Designing a minibinder for a cupin

The target is a cupin from Spongiibacteraceae.

Target sequence: MQRPPAKTIGERYLTRWHVIPKNRLFNLYLHHVQADDPDTHLHDHPWLFNLSVVLRGKIDETMPEGHRLLREGSVTARMSRAPHRLALQSPDSLTLFVTGPKIRHWGFYTESGWVDSREYLAADGNGRSVSQSYSADR

Starting binder sequence: QSESERKKKIIRILRPVISFLKDLAARIEKKSEHSDDDDKEEDKREIEQAKFIIRILEEIIKQL

This is the structural model for those sequences.
Amino acid sequence: MQRPPAKTIGERYLTRWHVIPKNRLFNLYLHHVQADDPDTHLHDHPWLFNLSVVLRGKIDETMPEGHRLLREGSVTARMSRAPHRLALQSPDSLTLFVTGPKIRHWGFYTESGWVDSREYLAADGNGRSVSQSYSADR
Amino acid sequence: QSESERKKKIIRILRPVISFLKDLAARIEKKSEHSDDDDKEEDKREIEQAKFIIRILEEIIKQL
């Protein structure tokens, strides 16, 4: 069950396997989502584009324009600057996550404007090791 | 869309991914015959990861 190592982001939040070997052009990840995004602000992504397919479970996606329910078979795509936040509507979820090349640093949309994720996560008050575990690109 | 249509979509997406992973694992196994010891250990980890992901994806299809 826990045979191959996976990248773990946070504590019981997001586990990532590389379906294809890591490369600079495209990525294909299998994600196991075990908790809501821990941040209250919407975030964007560092990749030129990203696409998600829900394989199991249900996810509420919050965007500036509203909410949508993602369920098994849902396919969504976003450009780098499209902000969102995910919250589980099932005990967990499995998704495929496709990305293009990284073109920028990602961040969070706060009342003060966009804040780089490295700054945002360092300021959460939980200490560096917790901030580091959540700092992976997501 | 109906639940049946959503299940068919998932299968249609997963089959090529599973096929890719099986092919990738086979190619790494073949390459690994000529790898040095450090590279063989990395090859083994990559093969095991591919097989683990294949198992997860096949189980998803079974349960649709």

Every structure and outcome here is computed rather than measured, with each mutation judged by comparing predicted interfaces.

1. In which direction does E48W shift predicted affinity? Downward. E48, on the binder's second helix, only grazes the target's P4, and with tryptophan there the binder has no reliable modelled placement. A bulky ring may be hard to fit at this edge of the interface. The starting design remains the running best.

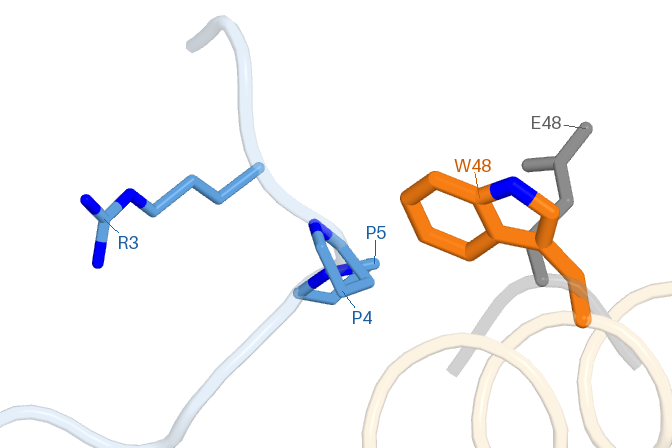
E48W near the target's R3, P4 and P5, with the old side chain gray, the new one orange and target residues blue. In every panel, a dashed line is a polar contact in that particular model; only those that persist from model to model count as bonds in the text.

2. Is I13L + E48V predicted to outperform the running best? No, it falls far short. I13, on the first helix, rests against V53 in a target strand, while E48 brushes the target's P4. The new design has no dependable pose, and either mutation, or both, could be responsible.

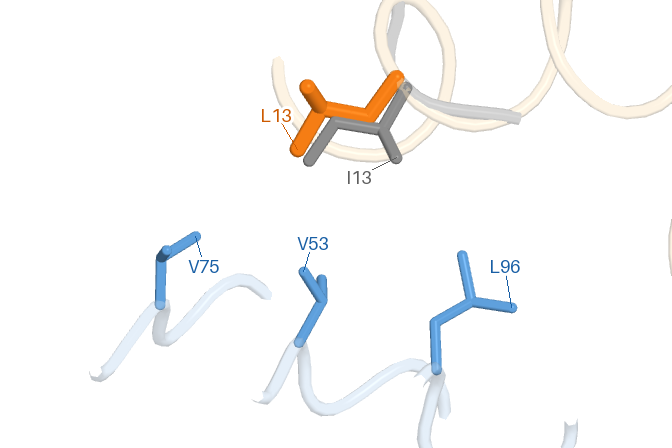
I13L, overlaid on the earlier design's pose, with the target's V53, V75 and L96.

3. Does Q63E make a stronger or weaker binder? Stronger, by prediction. Q63, near the end of the second helix, has no lasting contact with the target. Glutamate is similar in size but negatively charged, and it forms a salt bridge with the target's R56, which plausibly explains the gain. This design becomes the running best.

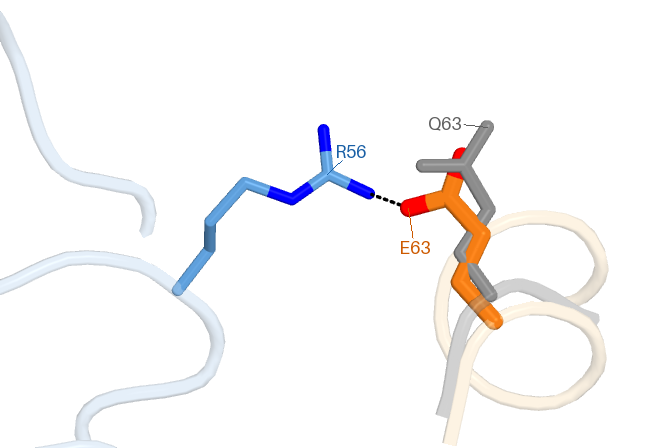
Q63E beside the target's R56.

4. R6M + L14V: keep or toss? Toss; predicted binding is much worse. On the first helix, R6 lies against the target's R71 despite their shared positive charge, and L14 meets the target's L55. The mutations remove that charge and shorten the leucine, leaving the binder's placement uncertain. Their separate effects cannot be read from this design.

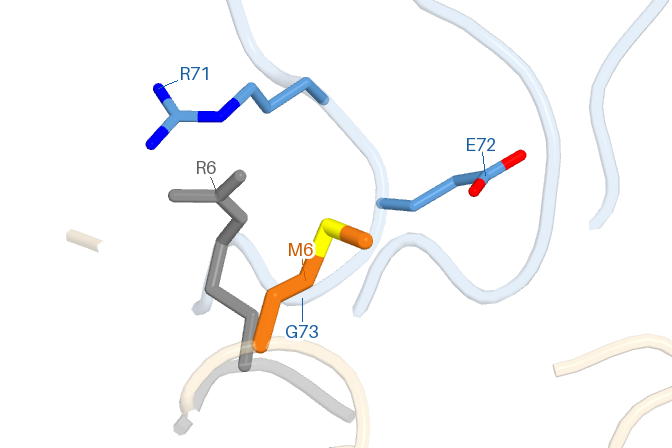
R6M with the target's R71, E72 and G73.

5. Would E48F make the binder better? Probably not; its predicted binding is far worse. Phenylalanine sits against the target's P4, which glutamate hardly reaches, so the contacts do not explain the loss. With both aromatic replacements faring badly, the glutamate may matter for its charge or for the binder's own helix.

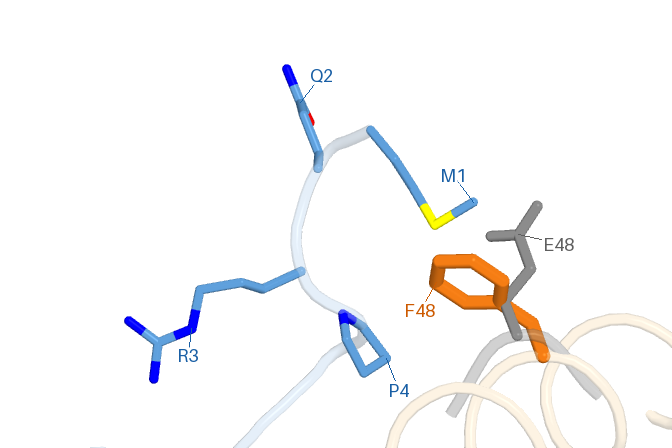
E48F with the target's M1, Q2, R3 and P4.

6. Which way does R6H move predicted affinity? Sharply down. Histidine should ease the repulsion between the binder's R6 and the target's R71, yet no convincing pose emerges. Arginine's long side chain may contribute more through contact with this target loop than its charge costs.

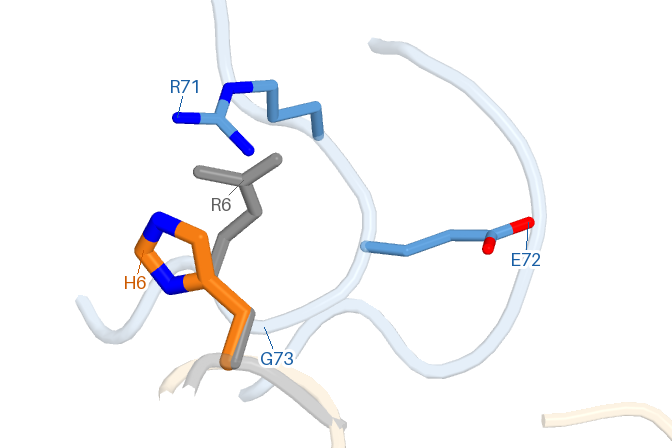
R6H with the target's R71, E72 and G73.

7. Is F52M expected to bind better than the running best? No, it underperforms. F52, on the second helix, lies against the target's R3, P4 and W17, and methionine keeps only W17. The binder's Q49 also shifts, trading its hydrogen bond to the target's H18 backbone for bonds to the P4 and A6 backbones and a contact with P5. A flat ring seems to span this patch better than a flexible chain.

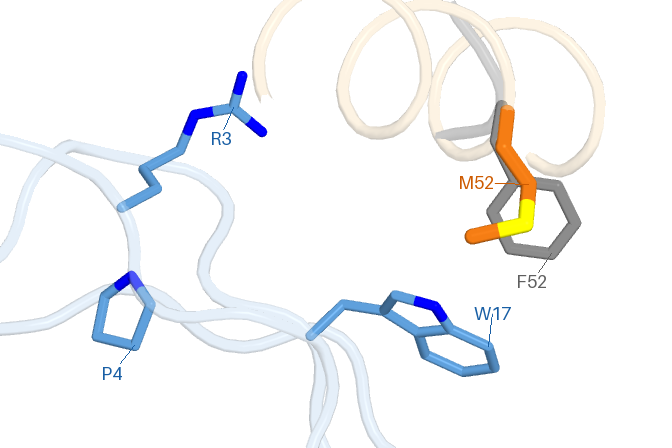
F52M with the target's R3, P4 and W17.

8. With L14F, would you expect a stronger or weaker binder? A much weaker one, in the prediction. The binder's L14 makes a nonpolar contact with the target's L55. Phenylalanine is also nonpolar, but it leaves the complex without a trustworthy pose, suggesting that size and shape matter here as well.

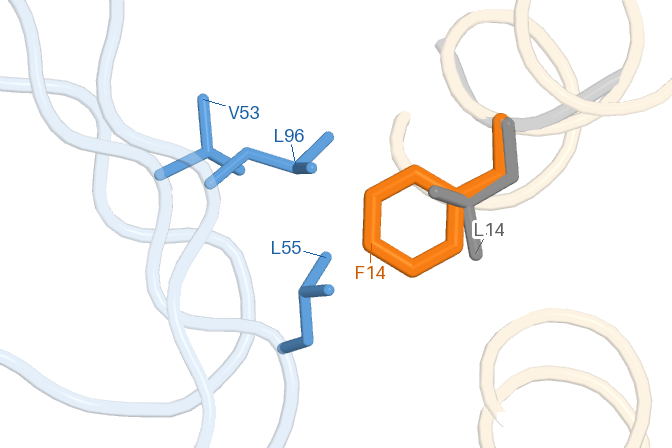
L14F, overlaid on the earlier design's pose, with the target's V53, L55 and L96.

9. I56F: keep or toss? Toss; computed binding drops steeply. I56, on the second helix, sits against L30 in a target strand. With phenylalanine, the binder cannot be placed with confidence. The larger, rigid ring may crowd a space that isoleucine fits.

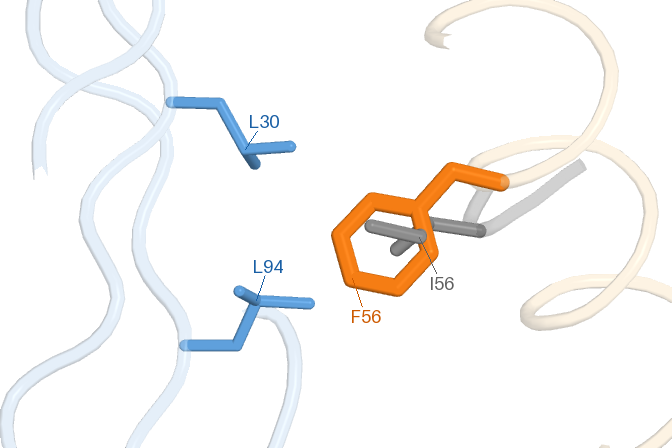
I56F with the target's L30 and L94.

10. Would Q49S improve the binder? Probably not; predicted binding is weaker. Q49, on the second helix, contacts the target's P4 and W17 and hydrogen-bonds to the backbone of H18. Serine loses that bond and only skims P4, P5 and W17. It appears too short to do either job.

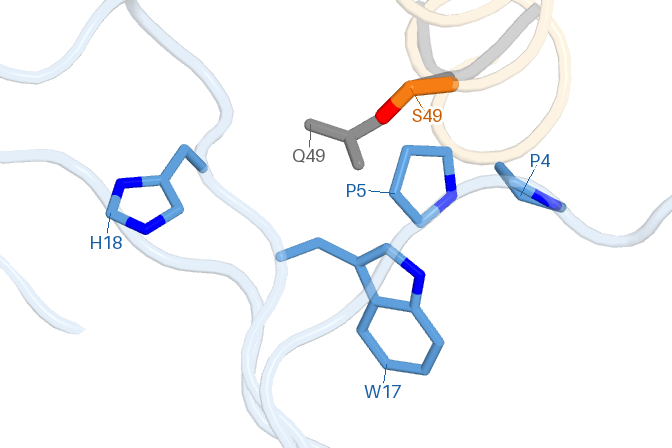
Q49S with the target's P4, P5, W17 and H18.

11. In which direction does Q49H shift predicted affinity? Upward. Like glutamine, histidine contacts the target's P4 and W17 and bonds to the H18 backbone. The binder's E63 meanwhile loses its salt bridge to the target's R56, so the contacts alone do not account for the gain. A flat polar ring may simply fit better beside proline and tryptophan. This design, which retains Q63E, becomes the running best.

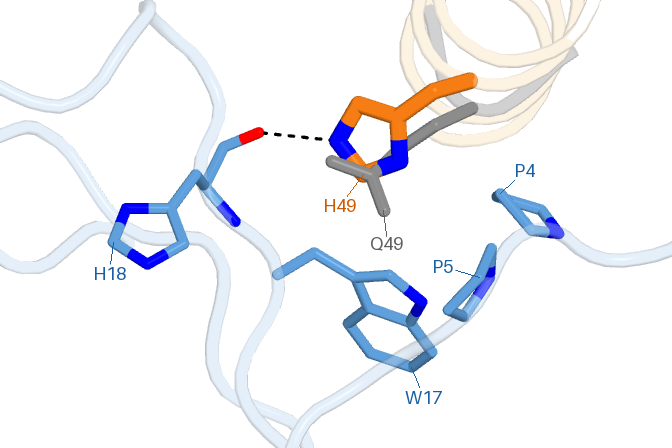
Q49H with the target's P4, P5, W17 and H18.

12. With H49 now in place, is L14F predicted to beat the running best? No, it trails by a wide margin. Replacing the leucine that meets the target's L55 again leaves the pose unresolved. The same result in two backgrounds supports the idea that this site has little room for a ring.

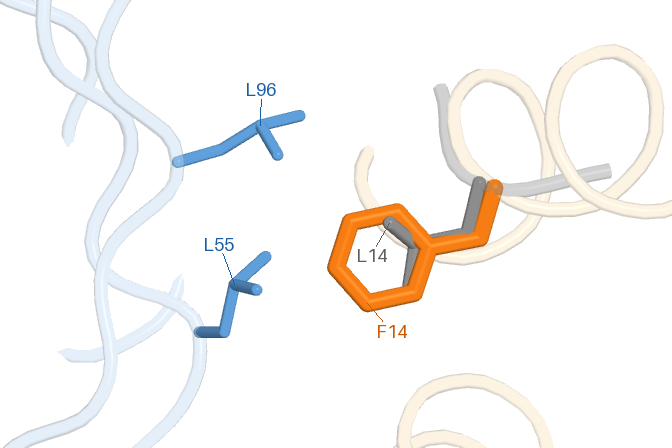
L14F, overlaid on the earlier design's pose, with the target's L55 and L96.

13. Does E63I give a stronger or weaker binder? Much weaker, as modelled. Both glutamate and isoleucine make only glancing contact with the target's R56, so direct contacts say little about the drop. A negative charge may still help near that arginine without a steady salt bridge.

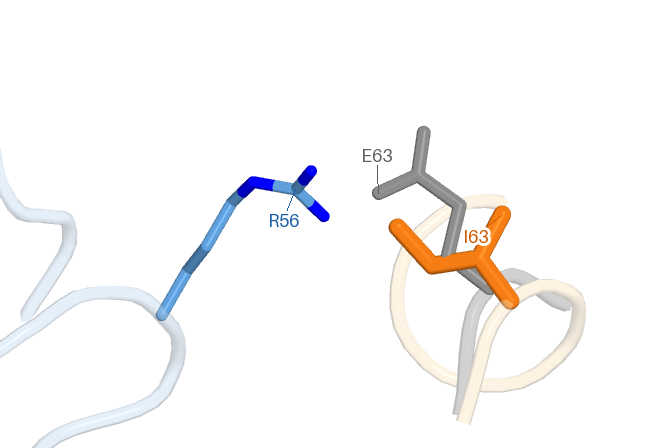
E63I beside the target's R56.

14. H49Q + L57H: keep or toss? Toss; predicted binding is far worse. H49 contacts the target's P4, W17 and H18, while L57, further along the second helix, just reaches the target's L55. The new design has no reliable pose. Since H49Q alone would restore design 3, which has one, L57H is the likely cause, perhaps by putting a polar ring in nonpolar surroundings.

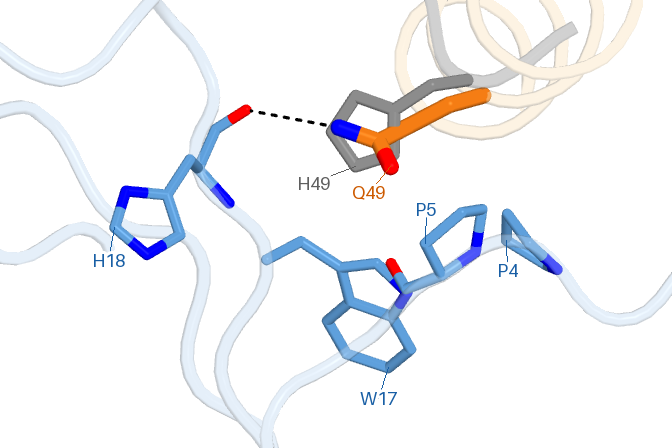
H49Q with the target's P4, P5, W17 and H18.

15. Would F52Y + R55K make the binder better? Probably not; predicted binding is about the same. Tyrosine keeps phenylalanine's contacts with the target's R3, P4 and W17, consistent with a ring being what this patch needs. At binder position 55, neither arginine nor lysine touches the target consistently. The running best is unchanged.

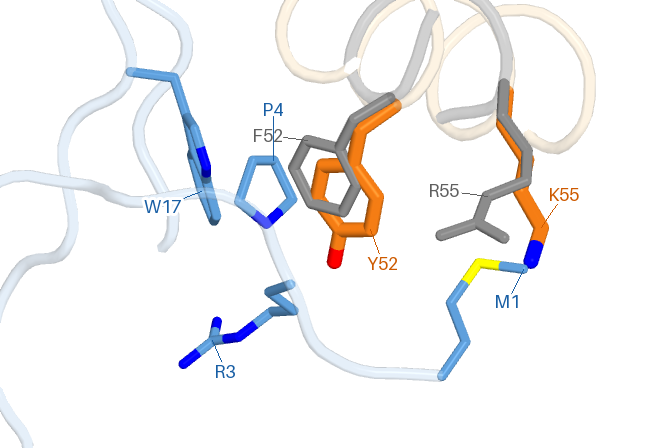
F52Y + R55K with the target's M1, R3, P4 and W17.

16. Which way does F20Y + I53L move predicted affinity? Up. On the first helix, tyrosine keeps phenylalanine's contact with the target's I20. On the second, leucine keeps isoleucine's contacts with the target's W17 and V19 and also reaches L30. Its different branching may fill this nonpolar patch better, but neither mutation is tried alone, so the gain belongs to the pair. Both are carried forward.

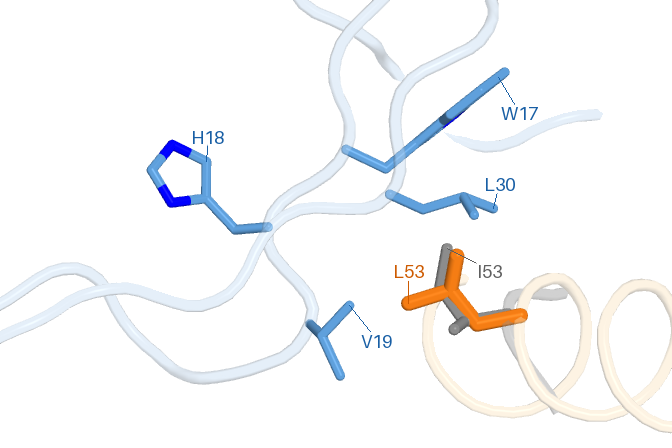
I53L with the target's W17, H18, V19 and L30.

The best design overall carries F20Y + Q49H + I53L + Q63E. It is predicted to bind far better than the starting design, with a confidently modelled interface.

Final binder sequence: QSESERKKKIIRILRPVISYLKDLAARIEKKSEHSDDDDKEEDKREIEHAKFLIRILEEIIKEL

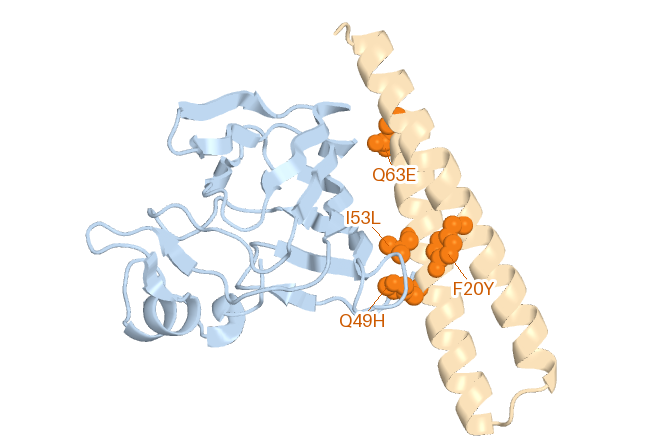
The final complex, with the target pale blue, the binder pale orange and side chains that differ from the start as orange spheres.

The predictions favor a largely nonpolar face against this target. The binder's I10, I13, L14, V17 and I60 cover the strand residues V53, L55, L28 and L94, while its Y20 and L21 meet the target's I20 and V19. Around the target's W17, the favored side chains are an aromatic ring at binder position 52, a histidine at 49 that can also bond to the H18 backbone, and leucine at 53, tested only alongside Y20.

At the edges, the predictions favor arginine at binder position 6, which in the final model contacts the target's R71 and hydrogen-bonds to the E72 backbone, as the binder's K9 does to the G73 backbone. They also favor glutamate at 63, near the target's R56. They argue against phenylalanine at binder positions 14 and 56, large aromatic rings at 48, histidine at 6 or 57, serine at 49, methionine at 52 and isoleucine at 63.